# Designing a minibinder for GrdX, side chain by side chain

The surface this binder covers on GrdX, a protein from Halanaerobium, combines the face of a helix with neighboring loops. It offers a mix of nonpolar side chains, charged groups and exposed backbone. The binder is a helical miniprotein of 77 residues.

Target sequence: MNNKVIVTNNPLIKKKYKDLKIIFVEDLSDVYKKCRDMVHKNWALISHPLAGSVKPAQNPYRSIVLVSGEKFDYYSLETIENAIAKLAQFSHNHKKREYSNKIKKDYQVIDLTLIDSALKN

Starting binder: SLFEELFSKLSEEEQFELLKKNLKDFIEQFEEMQKAVKRLVKSGFIEDDKETLKEVYSEFIESKDFQLVQKIKKLLN

All structures here are computed, and every verdict on binding is a prediction from scoring a modeled interface, not a measurement. Each mutant is made from the current lead, the best design so far, and compared with it. Replacements are always in the binder.

## 1. E59L and Q70M

In binder helix 3, Glu59 hydrogen-bonds to the backbone of target Ser53 and Val54, and Gln70 to target Asp73 and the Leu45 backbone. What happens when E59L and Q70M make both nonpolar?

Prediction: The mutant ranks far lower, and the starting design stays. No reliable binding arrangement emerges. Lost hydrogen bonds are a plausible cause, though neither replacement can be blamed alone.

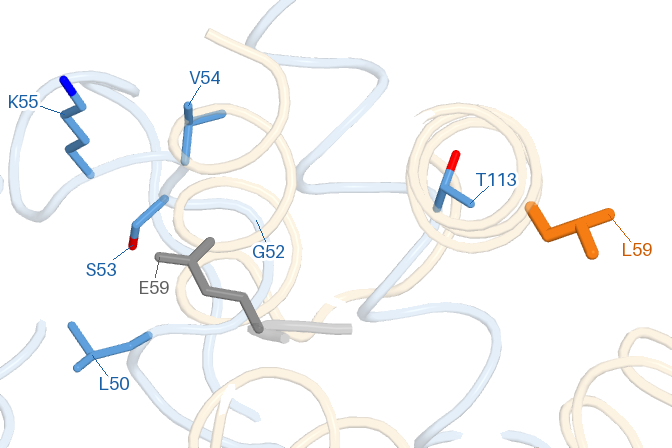
E59L overlaid on the earlier pose near target Ser53 and Val54, with the old side chain gray, the new one orange and target residues blue. Dashes in these pictures mark polar contacts in a single prediction; the text follows the consensus of the predictions, so the two can differ.

## 2. D65L

Binder Asp65, in helix 3, only grazes target Tyr75. How does D65L fare?

Prediction: It ranks far higher and becomes the current lead. Leu65 makes no lasting target contact, so its own contacts do not explain the gain. Elsewhere, binder Asp25 gains a salt bridge to target Lys120 and binder Phe26 meets target Ser117, while some other contacts disappear. The effect may be indirect.

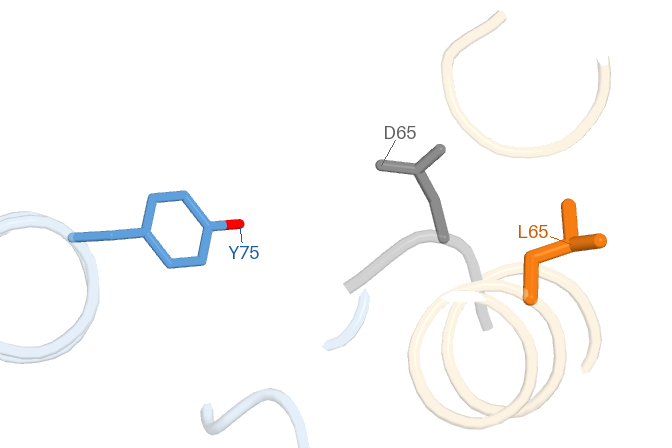
D65L beside target Tyr75.

## 3. M33K

Met33, in binder helix 2, rests against target Ile110 and Thr113. What does a positive charge do here, with M33K?

Prediction: This mutant is far inferior by the score and is dropped. It cannot be placed on the target with confidence, probably because lysine brings a charge that needs water into a largely nonpolar contact.

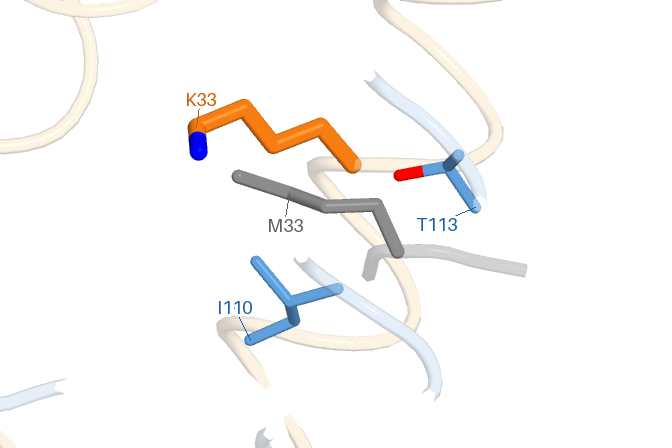
M33K with target Ile110 and Thr113.

## 4. E59H

In the current lead, binder Glu59 forms a salt bridge with target Arg62 and touches target Ala51, Ser53 and Leu114. How does E59H compare?

Prediction: It ranks far lower and is set aside. His59 touches target Ser53 and hydrogen-bonds to its backbone, but the salt bridge is gone. Together with the earlier leucine mutant, this suggests that the position prefers an acidic side chain.

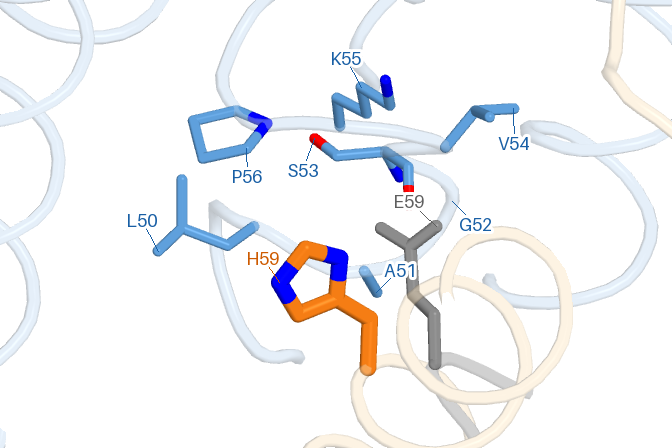
E59H beside the target loop from Leu50 to Pro56.

## 5. E32L

Binder Glu32 lies against target Thr113 from helix 2. What follows when E32L removes its charge?

Prediction: The mutant ranks higher, so E32L is carried forward. Leu32 only brushes target Val109 and Thr113, and binder Gln29 loses its hydrogen bond to target Ser117. The contacts offer no clear explanation, although an uncharged residue may sit more comfortably beside this partly nonpolar surface.

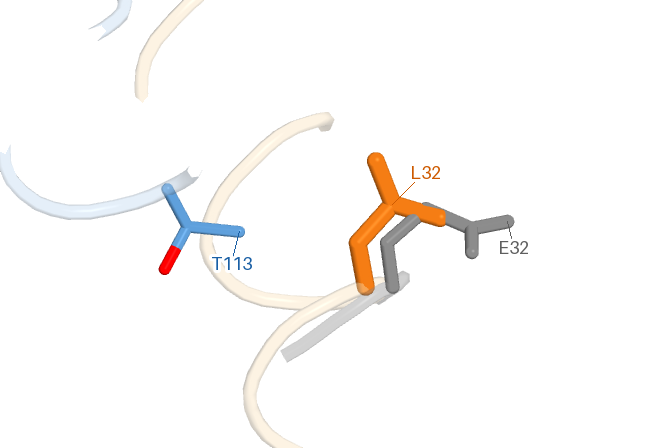
E32L next to target Thr113.

## 6. L40R

Further along binder helix 2, Leu40 nestles against target Ile103, Asp106 and Tyr107. With both an acid and nonpolar groups nearby, where does L40R land?

Prediction: It ranks far lower, and leucine stays. The model finds no dependable placement for the binder. Arginine could in principle pair with the aspartate, but the site appears to favor compact, nonpolar packing.

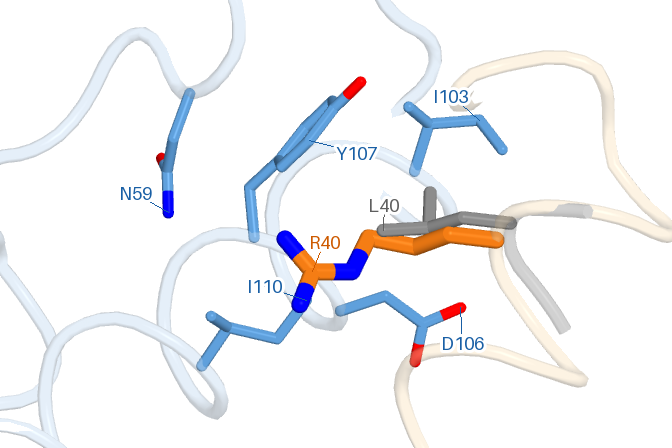
L40R overlaid on the earlier pose, with target Ile103, Asp106, Tyr107 and Ile110.

## 7. Q70M and K73Y

In binder helix 3, Gln70 now touches target Ile46, while Lys73 has no regular partner. What do Q70M and K73Y do together?

Prediction: The pair is inferior by the score and is not kept. Met70 skims target Leu45 and Ile46, and binder Tyr73 finds no stable contact. The replacements may add nonpolar surface without burying it.

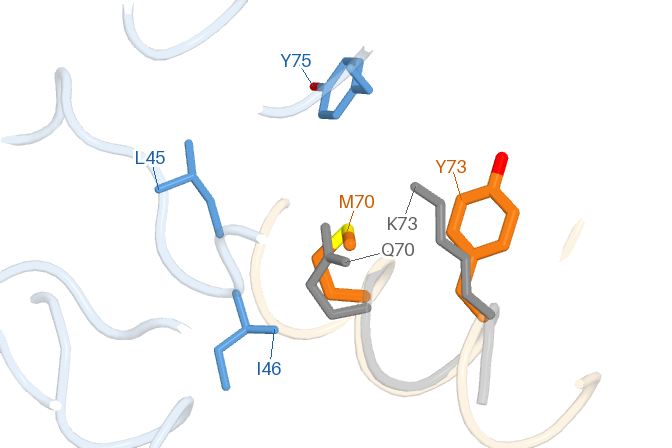
Q70M and K73Y with target Leu45, Ile46 and Tyr75.

## 8. Q67I

Binder Gln67, in helix 3, hydrogen-bonds to the backbone of target Leu114 and Ala118 and lies against target Ser117 and Ala118. What comes of Q67I?

Prediction: The mutant is superior by the score and takes over as the current lead. Ile67 gives up the hydrogen bonds but keeps the packing. A polar group must shed water to bond across an interface, so a nonpolar side chain that fits may be the better bargain here.

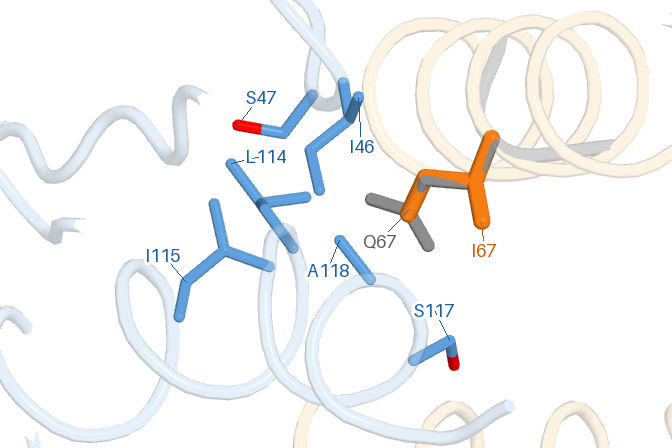
Q67I among target Ser47, Leu114, Ser117 and Ala118.

## 9. F66D

From binder helix 3, Phe66 spreads across target Leu45, Ile46, Ser47, His48 and Tyr75. How does the design respond to F66D?

Prediction: It ranks far lower, and phenylalanine is retained. Asp66 makes only glancing contact with target His48, and binder Lys71 loses its hydrogen bonds to the target backbone. A short, charged side chain probably cannot cover the patch that the ring occupies.

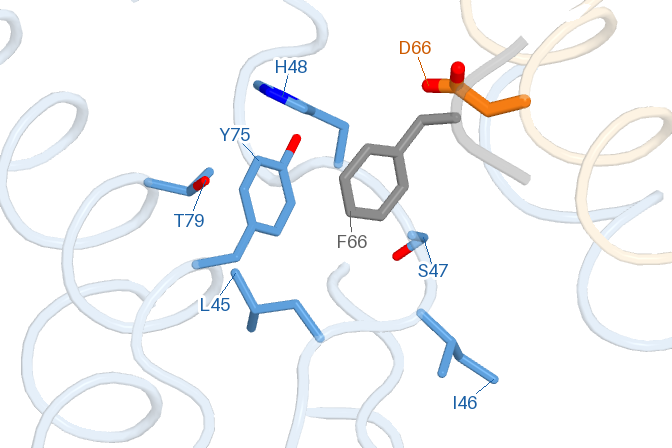
F66D with target Leu45, Ile46, Ser47, His48 and Tyr75.

## 10. F45D

Phe45, in the loop between binder helices 2 and 3, leans on target Tyr99 and Ile103. What is the effect of F45D?

Prediction: The mutant is far inferior by the score and is discarded. Asp45 still touches target Ile103, and it gains a salt bridge to target Arg97 and a backbone hydrogen bond to target Gln58. These apparently cannot make up for the ring. Binder Glu59 also loses its salt bridge to target Arg62.

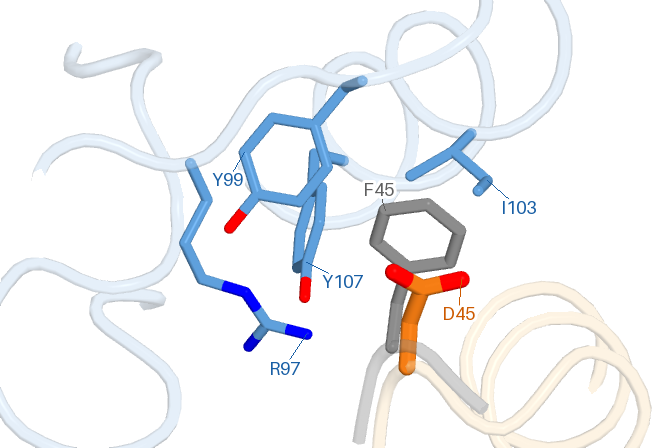
F45D with target Arg97, Tyr99, Ile103 and Tyr107.

## 11. E55Q and F66Q

In binder helix 3, Glu55 lightly touches target Ser53 and Val54, and Phe66 covers the patch around target His48. What happens with E55Q and F66Q?

Prediction: The pair ranks far lower and is left behind. Gln55 just reaches target Gly52, and Gln66 just reaches target Ile46. The effects are not separated, but the lost packing suggests that a neutral polar residue is also a poor substitute for the ring.

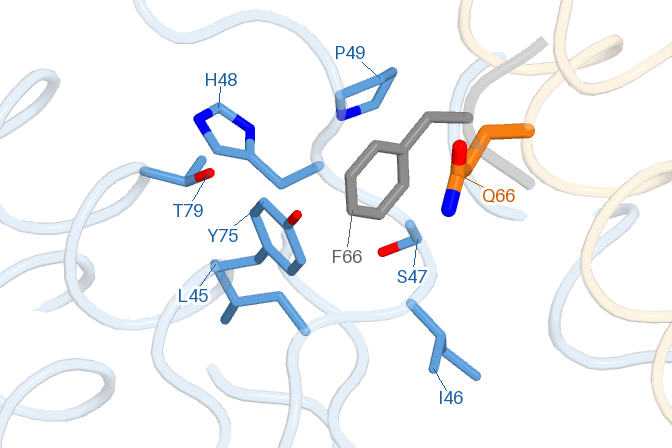
F66Q with target Leu45 through Pro49, Tyr75 and Thr79.

## 12. E47P

Glu47, in the binder loop, has no persistent contact with the target. What does stiffening the backbone with E47P do?

Prediction: The mutant ranks about level, so the current lead stands. Pro47 has no regular partner either. New contacts appear nearby, including binder Phe45 with target Tyr107, but bring no clear benefit.

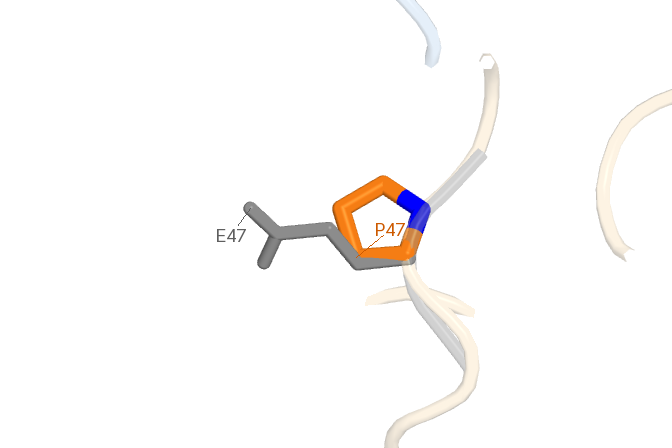
E47P, with no target residue close enough to be drawn.

## 13. M33F and K54R

Binder Met33 contacts target Ile110 and Thr113, while Lys54, in binder helix 3, makes no sustained contact. How do M33F and K54R perform?

Prediction: The mutant ranks higher, and both replacements join the current lead. Phe33 keeps methionine's partners and adds target Leu114, whereas Arg54 remains unengaged. Fuller coverage of the target helix by the ring is a reasonable explanation, but neither replacement is tested alone.

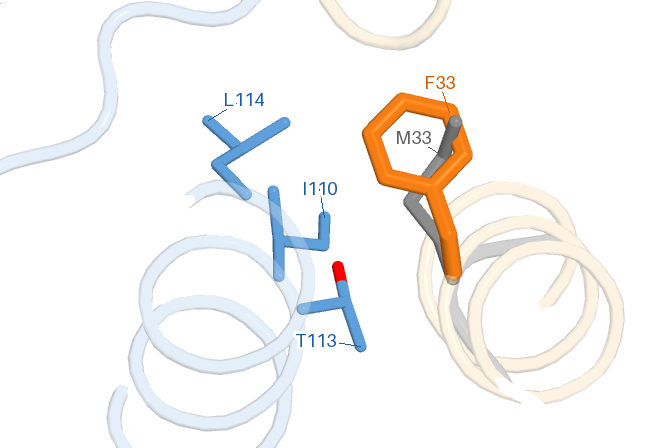
M33F against target Ile110, Thr113 and Leu114.

## 14. F66N and K74E

Binder Phe66 still covers target Leu45 through His48 and Tyr75, and Lys74, late in binder helix 3, has no stable partner. Where do F66N and K74E leave the design?

Prediction: It is far inferior by the score, and neither is kept. Asn66 only grazes target Ile46 and His48, and binder Glu74 stays unengaged. The charge reversal may contribute, but lost ring packing is common to every mutant at position 66.

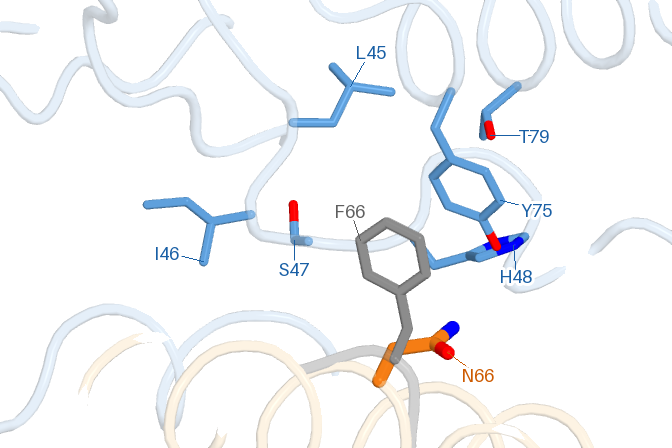
F66N with target Leu45, Ile46, His48 and Tyr75.

## 15. K64F

Lys64, in binder helix 3, hydrogen-bonds to target Ser117 and the backbone of target Thr113. What does K64F bring?

Prediction: The mutant ranks lower, so lysine stays. Phe64 settles against target Leu114, but the hydrogen bonds vanish and contacts along binder helix 2 shift. Here, unlike at position 67, the polar interactions seem worth more than nonpolar packing.

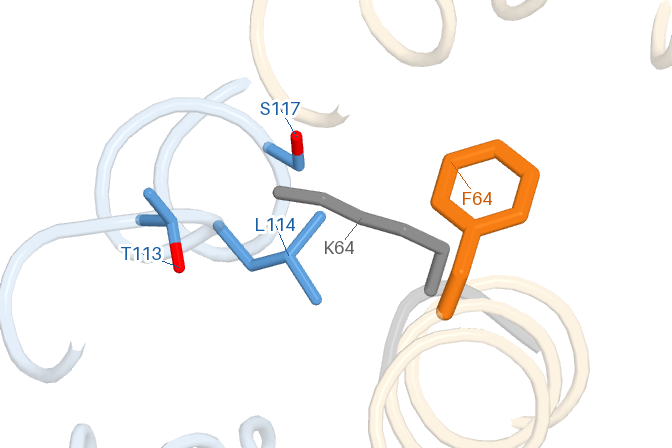
K64F with target Thr113, Leu114 and Ser117.

## 16. F33Y

Binder Phe33 sits on target Ile110, Thr113 and Leu114. What changes when F33Y adds a hydroxyl?

Prediction: The two are comparable by the score, and phenylalanine remains. Tyr33 keeps target Ile110 and Leu114 but loses Thr113, which suggests that either ring can supply the nonpolar contact that matters.

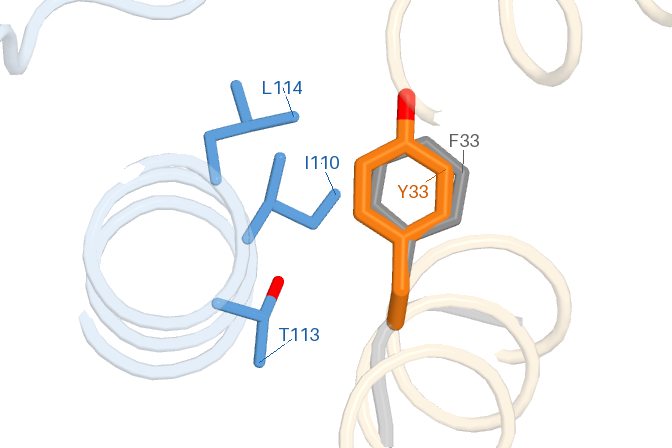
F33Y against target Ile110, Thr113 and Leu114.

## 17. Q29F

Gln29, in binder helix 2, touches target Asp116 and hydrogen-bonds to it. How does Q29F turn out?

Prediction: It ranks far lower and is not adopted. Phe29 contacts target Thr113 and Asp116 but cannot supply the hydrogen bond. Covering a charged group with a nonpolar ring is a likely cost.

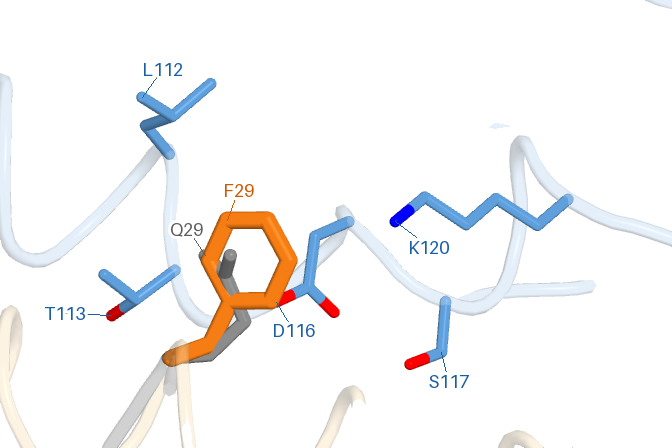
Q29F near target Thr113, Asp116, Ser117 and Lys120.

## 18. L32I and I61F

Binder Leu32 brushes target Val109 and Thr113, while Ile61, in binder helix 3, has no consistent target contact. What results from L32I and I61F?

Prediction: The mutant ranks about the same, leaving the current lead in place. Ile32 rests on target Thr113, Phe61 finds no partner, and binder Gln29 loses its hydrogen bond to target Asp116. Both replacements may be tolerated, or their effects may cancel.

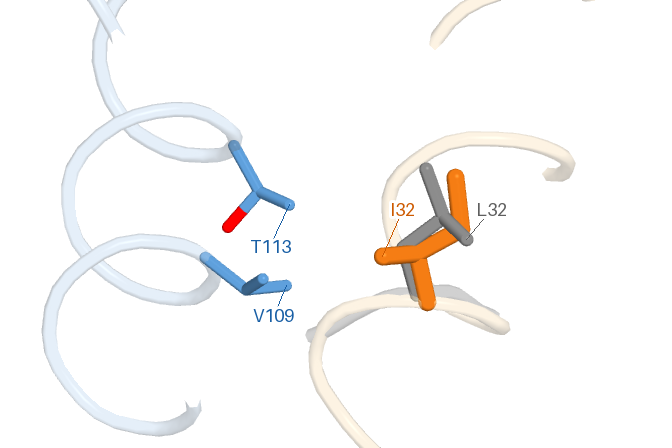
L32I beside target Val109 and Thr113.

## What GrdX wants from a binder

The best design overall is mutant 13, which carries E32L, M33F, K54R, D65L and Q67I. It ranks far higher than the start, and its interface is predicted with confidence.

Final binder: SLFEELFSKLSEEEQFELLKKNLKDFIEQFELFQKAVKRLVKSGFIEDDKETLREVYSEFIESKLFILVQKIKKLLN

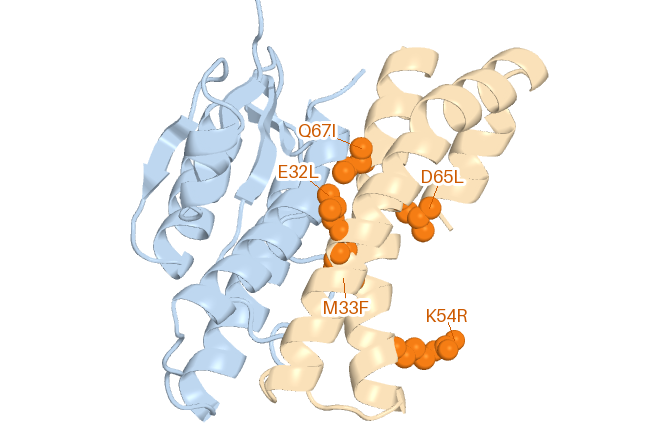
The final complex, with the target pale blue, the binder pale orange and side chains that differ from the start as orange spheres.

The predictions favor nonpolar anchors spread across the site. Binder Phe66 covers target Leu45 through His48 and Tyr75, while binder Leu40 and Phe45 cover the area around target Ile103 and Tyr107. At binder position 33, phenylalanine or tyrosine suits target Ile110 and Leu114, and at position 67, isoleucine suits target Ser117 and Ala118. Leucine is also preferred to the original acids at binder positions 32 and 65, for reasons the contacts leave unclear.

Between the anchors, the predictions favor keeping specific polar partners: binder Glu59 for target Arg62, binder Gln29 for target Asp116, and binder Lys64 for target Thr113 and Ser117.

They argue against positive charge at binder positions 33 and 40, smaller polar residues in place of the rings at 45 and 66, and phenylalanine in place of the hydrogen-bonding residues at 29 and 64.